Reshaping a minibinder against tRNA-specific adenosine deaminase

A tyrosine sits in a loop of the tRNA-specific adenosine deaminase from Haemophilus influenzae, offering a broad aromatic ring for a partner to lean on. Nearby lies a largely nonpolar helical surface, bordered by a histidine and several arginines. This was the site for a 64-residue minibinder.

The target sequence: MDAAKVRSEFDEKMMRYALELADKAEALGEIPVGAVLVDDARNIIGEGWNLSIVQSDPTAHAEIIALRNGAKNIQNYRLLNSTLYVTLEPCTMCAGAILHSRIKRLVFGASDYKTGAIGSRFHFFDDYKMNHTLEVTSGVLAEECSQKLSTFFQKRREEKKIEKALLKSLSDK

The starting binder: DEEENEEKAFRIVLLFAAGYLLMNAGKEYFDEEEYERELRDFAMEDLGVSEEVAERLIERVKNL

Computed backbone of the complex, before any changes:
């Protein structure tokens, strides 16, 4: 099996792992986004899932949690030669953290056309020739990643519709 | 051109700076010398700009 196929299969494996982490976020009532940080020996060194509500922290995105945990595990804030897998395209906030962390490669699943900073809403990294360029791979298990988000928001809208109807029924008494 | 390229570099350095501040939020104190060193290292090592350009970019970031 050639190197491109081996990397593609590993990327899918890691994205499936990130989707399992997204399930943890969903179980907590969070937006189901998961992230996993992997070193150059293909060891997982950091995990993250969305915890913004649970932690009362608007910056507690899956990417931020995974980067912080990875840095703690290796005792170094420069995460050289590592790859970050995340189920949703990072926003501008997380893109800044990604740059600061000095990771080698970013892999994401679903595009975020509203706020994505890595090719959907913004194209920061493609416009300038850098000495050390962040490698980006998009679309890994994109449909599965996108479906998990769509299903979550559909369920949340249905729950709000039911709640509104109940509150109206109570006030009409 | 060179002015357009410097503007692109500025936007990337600004994004890096925001990431630095985010990832270091909650620490007991702020080390400005370390912050400036990190910006300089990123600009020169990762973006490949000259030291003269890096100092201009750092000064612009600090004045926001």

Every structure and binding outcome here is a prediction from a modelled interface, not a measurement.

At the start, the binder's first helix laid Asn5, Ala9 and Ile12 against that tyrosine, Tyr128, while its Leu15, Phe16, Leu22 and Met23 covered the target's helical surface. From the binder's second helix, Glu38 and Asp41 formed salt bridges with target arginines. A script chose the mutations and applied them to the current lead, the best design so far.

In trial 1, introducing Phe16Gln, Glu34Trp and Leu47Met was predicted to lower binding. The binder's Phe16 had rested on the target's Leu99, His100 and Arg102, and its Leu47 on the target's Tyr128 and Met130, while Glu34 had no stable partner. The variant could not be placed reliably. Trading an aromatic ring for a polar amide may have cost packing, but the three effects could not be separated, and the starting design stayed.

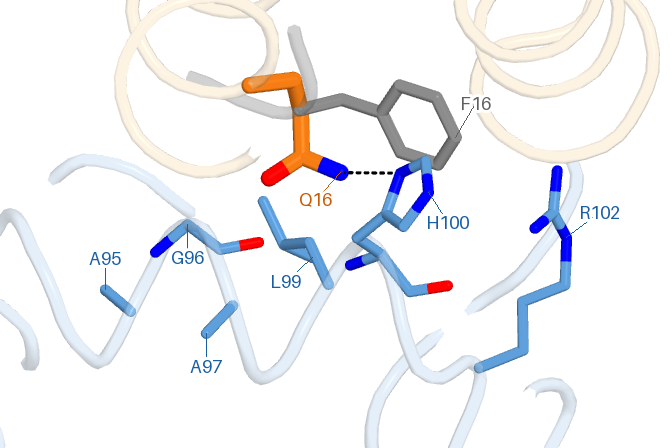
Phe16Gln, with the old side chain in gray, the new one in orange and target residues including Leu99, His100 and Arg102 in blue. Here and below, any dashes link polar atoms that lie close in one sampled model; the text goes by what most predictions agree on, which may be fewer bonds.

In trial 2, predicted affinity following Asp1Gly turned out essentially unchanged. Neither residue engaged the target from this end of the chain. A few contacts shifted elsewhere, and the mutation was not kept.

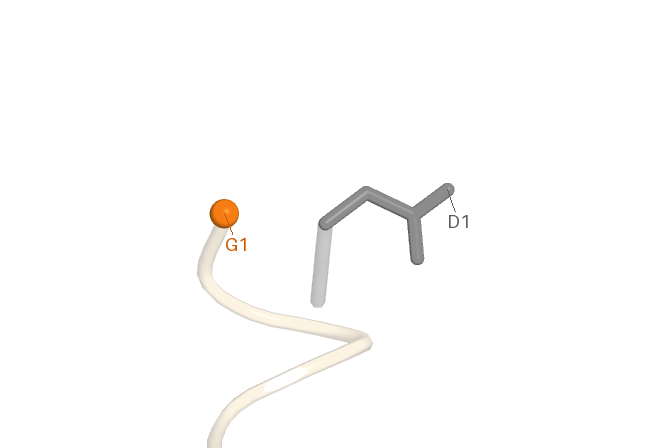
Asp1Gly, with no target residue near enough to draw.

After Ile12Leu, Tyr29Glu and Glu38Asp in trial 3, the binder showed rough parity with the current lead in computed affinity. Leu12 reached beyond the target's Tyr128 to Phe124, Phe125 and Met130. The shorter Asp38 kept a salt bridge to the target's Arg78 but lost Tyr77 and Arg102, and binder position 29 stayed out of contact. Gains and losses may have cancelled, or each may have mattered little. Nothing was carried forward.

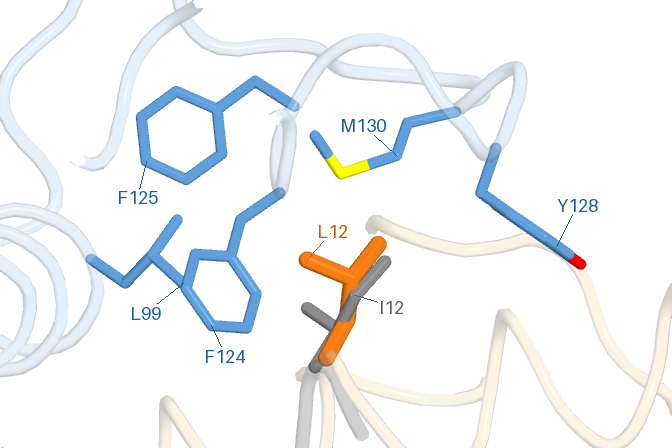
Ile12Leu beside the target's Phe124, Phe125, Tyr128 and Met130.

For trial 4, the prediction was that Asn5Gln, Ile12Leu and Leu22Val strengthened binding. Gln5 only grazed the target's Tyr128, where asparagine had packed, while Leu12 added the target's Phe124 and Met130. Val22 gave up the target's Ile64 but kept Thr59, Met93 and a backbone hydrogen bond to Arg68. Reshaping these nonpolar side chains may have seated the helix better, though no single mutation could claim the credit. All three entered the current lead.

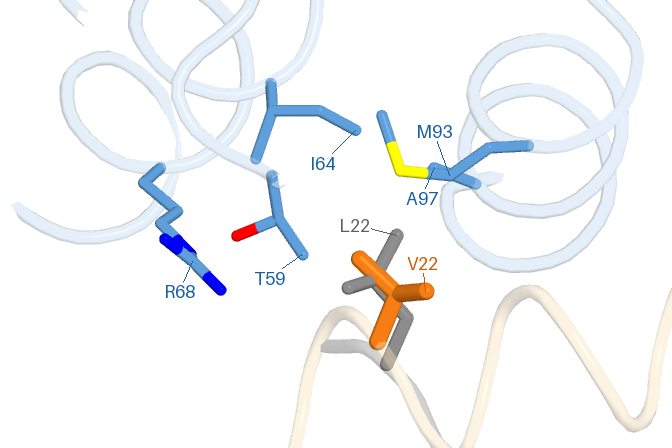
Leu22Val among the target's Thr59, Ile64, Arg68 and Met93.

Introducing Gly19Met, Val22Tyr and Met23Tyr in trial 5 lowered predicted binding sharply. The binder's Gly19 had lain close to the target's Gly96, Ala97 and His100. Its Val22 had touched the target's Thr59 and Met93, and its flexible Met23 had fitted against the target's Ile64, Arg68, Ala97 and His100. Enlarging all three probably crowded this close approach. No trustworthy complex emerged, and the set was discarded.

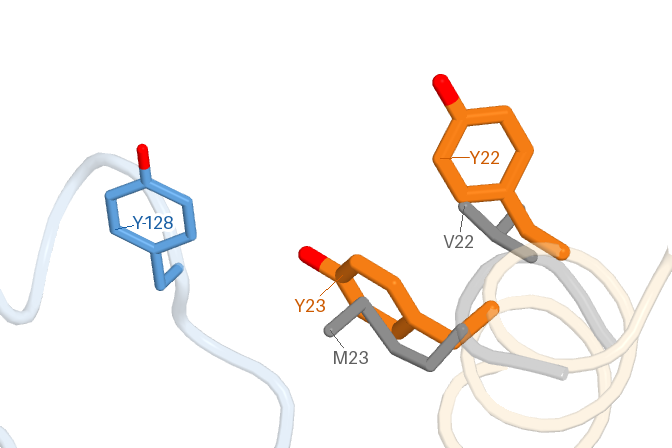
Met23Tyr and Val22Tyr, with the old binder laid onto the new pose and the target's Tyr128 drawn.

In trial 6, computed affinity following Ala18Ile turned out slightly higher. Neither side chain made steady contact with the target from this spot in the first helix, so the contacts did not explain the gain. Ile18 was kept.

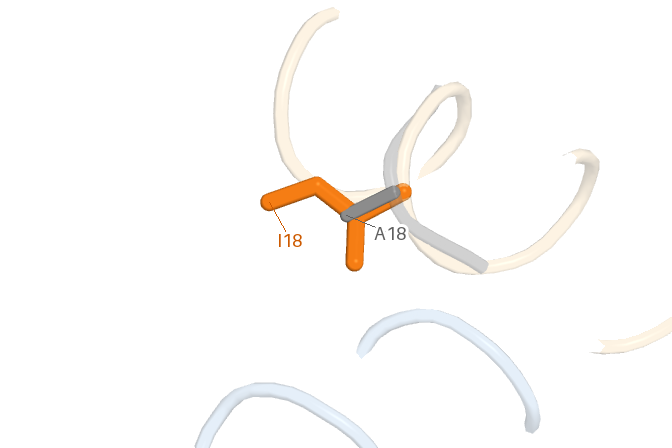
Ala18Ile, with no target residue within drawing range.

After Gln5Glu, Leu12Ile and Val22Leu in trial 7, the binder showed a predicted loss in affinity. Glu5 brushed the target's Tyr128 as glutamine had, while Ile12 held that ring but lost the target's Phe124, Phe125 and Met130. Leu22 regained the target's Ile64, a reminder that an added contact need not mean a better design. The set largely reversed trial 4, again without isolating a cause, and was dropped.

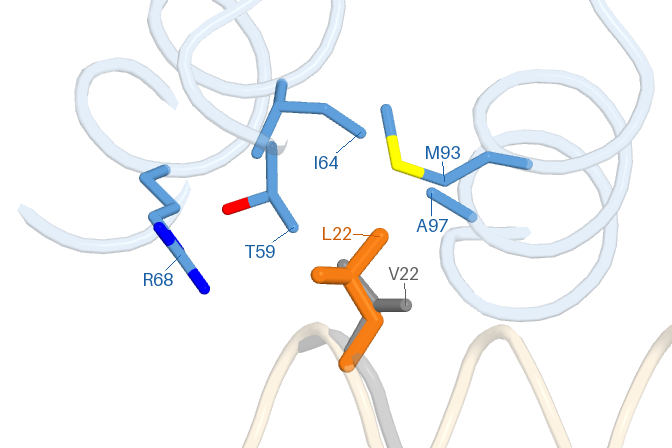
Val22Leu against the target's Thr59, Ile64, Arg68 and Met93.

In trial 8, the modelling indicated that Leu12Trp, Glu38Met and Asp46Tyr weakened binding. The binder's Glu38 had hydrogen-bonded to the target's Tyr77, and both acids had paired with the target's Arg102. Removing their charges could have hurt, as could fitting tryptophan into leucine's place beside the target's Tyr128. With no dependable placement, both explanations remained inferences, and the current lead stood.

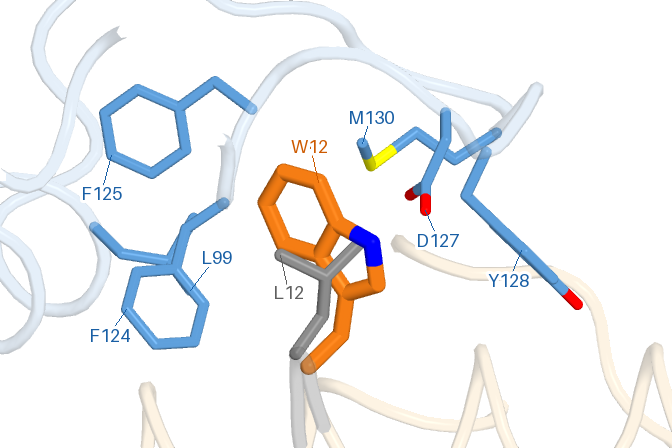
Leu12Trp near the target's Phe124, Phe125, Tyr128 and Met130.

Introducing Leu12Ile alone in trial 9 left predicted binding about intact. Ile12 again retreated to the target's Tyr128, but the binder's Arg11 and Leu15 picked up the target's Phe124 and Phe125, respectively, and its Lys8 formed a salt bridge with the target's Asp127. Either isomer therefore seemed acceptable, which suggested that positions 5 or 22, or the combination, lay behind trials 4 and 7. Leu12 stayed.

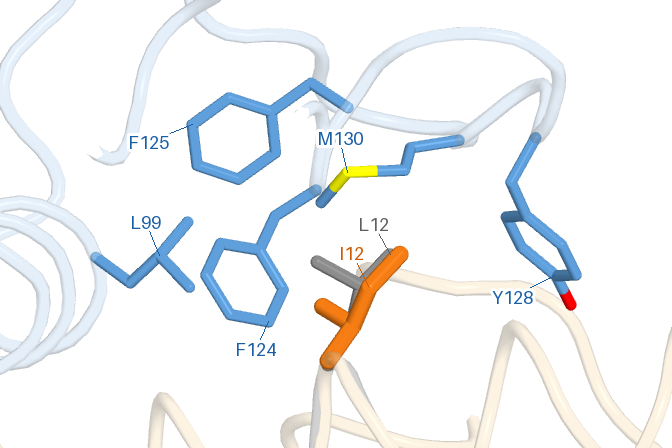
Leu12Ile alongside the target's Phe124, Phe125, Tyr128 and Met130.

In trial 10, modelled affinity following Glu3Ala, Asp31Ser and Glu36Lys came out slightly higher. These positions, in the first helix, the connecting loop and the second helix, had no stable target contact before or after. The binder became less acidic and its Leu15 gained the target's Phe125, so any benefit was presumably indirect. All three were retained.

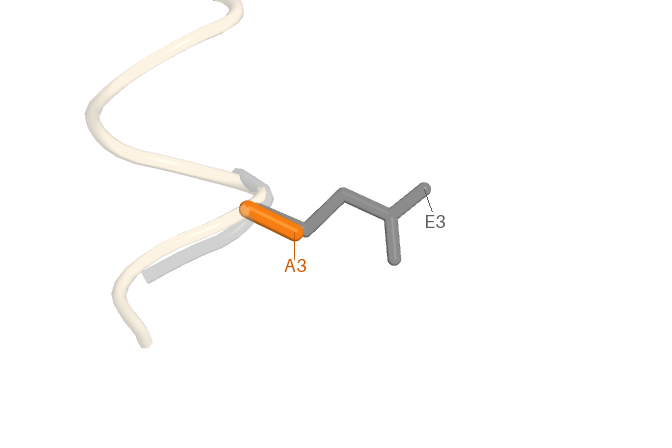
Glu3Ala, with no target residue close enough to appear.

After Ile18Ala in trial 11, the binder showed a loss in computed affinity relative to the current lead. Ile18 had by then been skimming the target's Met93, which alanine did not. The binder's Leu15 also lost the target's Thr92 and Phe125, and its Val22 lost the target's Met93. Together with trial 6, this suggested that a larger nonpolar side chain at the rim helped its neighbours pack. Ile18 remained.

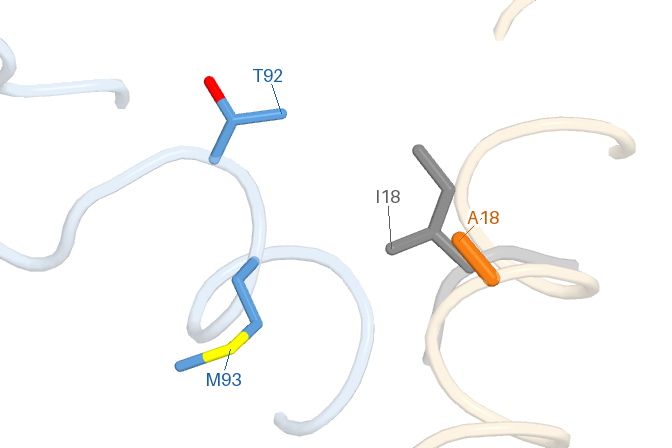
Ile18Ala next to the target's Thr92 and Met93.

For trial 12, the prediction was that Ile18Ser, Met23Ala and Asn24Ala weakened binding greatly. The binder's Met23 had stretched across the target's Ile64, Leu67, Arg68, Ala97 and His100, a surface that alanine's methyl group could hardly cover. Ile18, already favored over alanine, went too, as did Asn24, which had lightly touched the target's His100. Lost packing was a plausible cause, but the binder's position was uncertain. None was adopted.

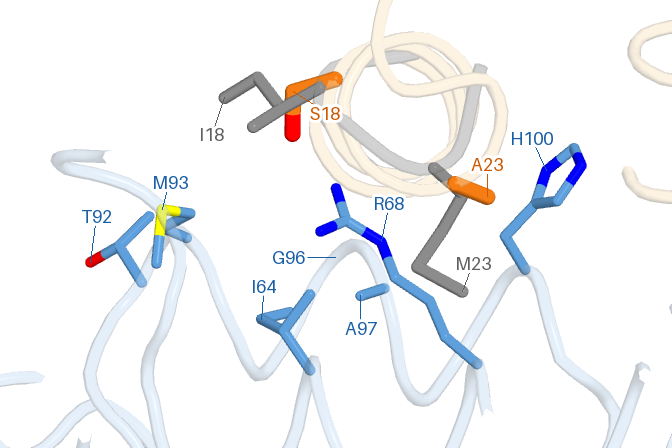
Met23Ala and Ile18Ser with target residues including Ile64, Arg68, Met93 and His100.

Introducing Leu15Met, Phe16Asn and Val22Thr in trial 13 left expected binding much the same. Met15 kept the target's Thr92, Ala95 and Phe124 but lost Gly96, Leu99 and Phe125. Asn16 traded phenylalanine's broad packing for a hydrogen bond to the target's His100, which the binder's Glu38 also engaged. Thr22, shaped much like valine, preserved its contacts and added the target's Ile64. New polar interactions may have offset the thinner packing. The current lead did not change.

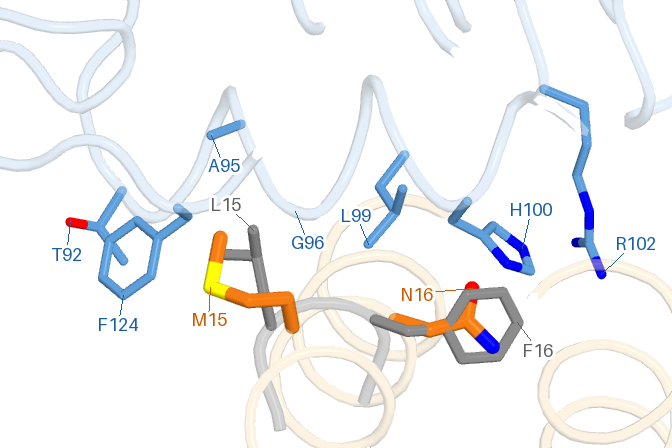
Leu15Met and Phe16Asn facing the target's Thr92, Ala95, Leu99, His100 and Phe124.

In trial 14, predicted affinity following Gly19Ser, Phe42Trp and Asp46Gln turned out far lower. Serine added a side chain where the binder passed close to the target's Gly96 and Ala97. Tryptophan enlarged a ring that had sat on the target's Leu99, and glutamine removed the charge that had paired with the target's Arg102. Any of these might have contributed, and the model settled on no convincing arrangement. All were rejected.

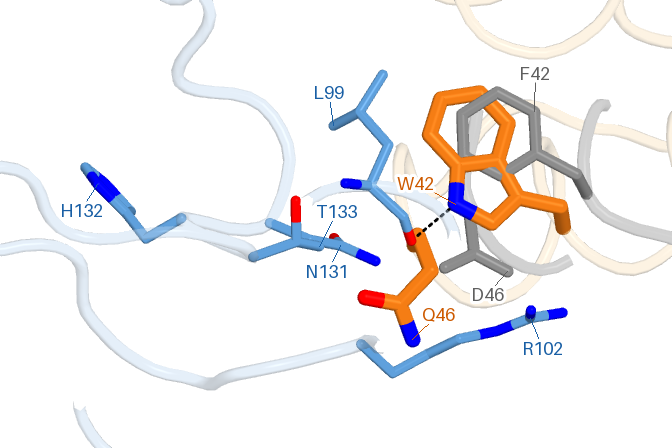
Asp46Gln and Phe42Trp near the target's Leu99, Arg102, Asn131 and His132.

After Glu2Pro in trial 15, the binder was about level with the current lead in modelled affinity. Neither residue held on to the target, and proline is often tolerated at the start of a helix. The binder's Lys8 gained contact with the target's Tyr128, but the mutation was not kept.

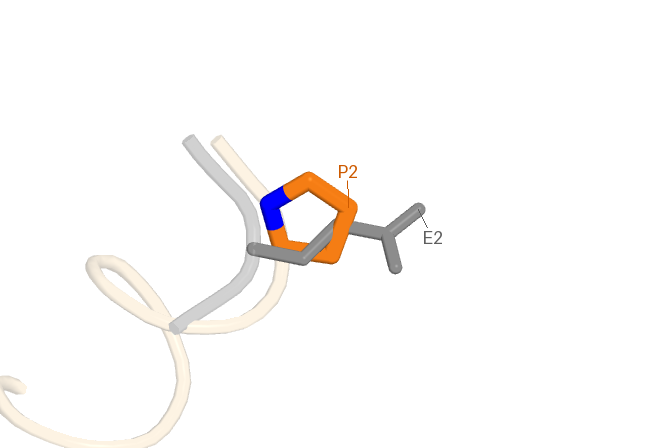
Glu2Pro, with no target residue near enough to show.

In trial 16, the calculation indicated that Ala17Ser, Tyr29Pro and Tyr35Phe strengthened binding. None of these positions made lasting target contact before or after. The binder's Lys8 gained the target's Tyr128, but that had also happened without benefit in trial 15, so the contacts left the result unexplained. Proline may have stiffened the loop, or the two helix mutations may have adjusted the fold. All three joined the current lead.

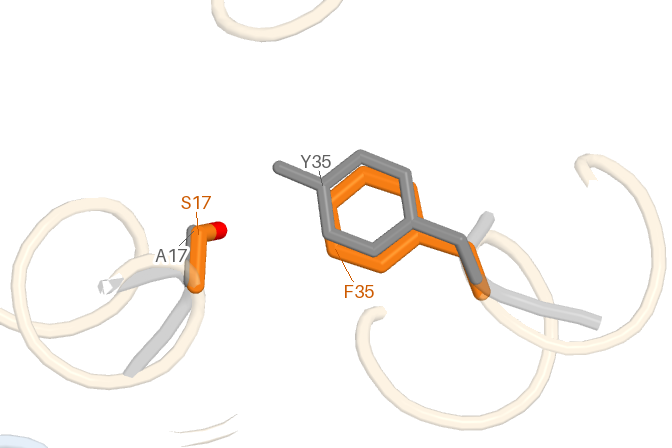
Ala17Ser and Tyr35Phe, with no target residue close enough to draw.

Introducing Gln5Glu, Gly19Met and Pro29Asp in trial 17 lowered predicted binding steeply. Methionine put bulk where glycine had just cleared the target's Gly96, Ala97 and His100. Glu5 brought a negative charge near the target's Asp127, and Asp29 replaced the binder's loop proline. Crowding at position 19 would fit trials 5 and 14 too, but no reliable structure was available to check it. The set was dropped.

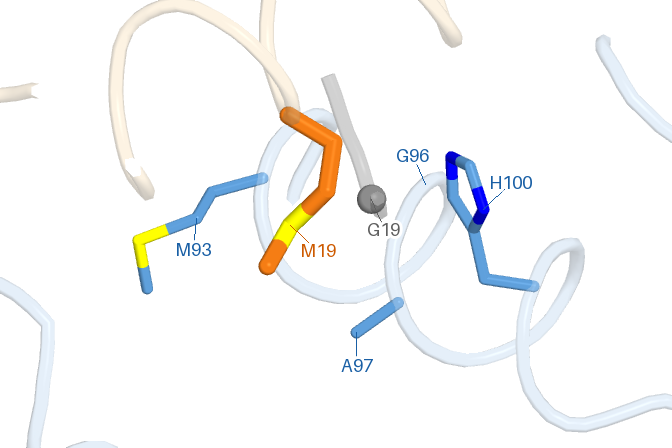
Gly19Met opposite the target's Met93, Gly96, Ala97 and His100.

The best design overall came from trial 16: DEAEQEEKAFRLVLLFSIGYLVMNAGKEPFSEEEFKRELRDFAMEDLGVSEEVAERLIERVKNL

It carried Glu3Ala, Asn5Gln, Ile12Leu, Ala17Ser, Ala18Ile, Leu22Val, Tyr29Pro, Asp31Ser, Tyr35Phe and Glu36Lys. Its predicted binding was far better than the starting design's, although confidence in the modelled interface was only moderate.

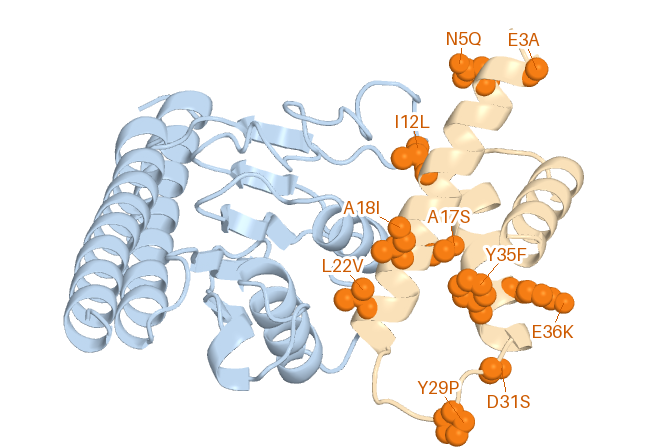
The final complex, with the target in pale blue, the binder in pale orange and side chains that differ from the start as orange spheres.

Against this target, the predictions favored a first helix with a closely fitted nonpolar face. That meant leucine or isoleucine at binder position 12 against the target's Tyr128, with binder Leu15 and Phe16 over the surface around the target's Leu99 and His100, although a combination including Met15 and Asn16 did about as well. Further along the binder, they favored isoleucine over alanine at 18, glycine at 19, a compact branched residue such as valine at 22, and a long, flexible methionine at 23.

On the second helix, the favored designs kept acids at 38, 45 and 46 near the target's Tyr77, Arg78 and Arg102, and nonpolar Phe42 and Leu47 around the target's Met130. Positions outside the interface also yielded predicted gains. The changes to avoid were a side chain at 19, a much larger or smaller residue at 23, tryptophan at 12 or 42, and loss of charge at 38 or 46, with the caution that each was tried only alongside other mutations.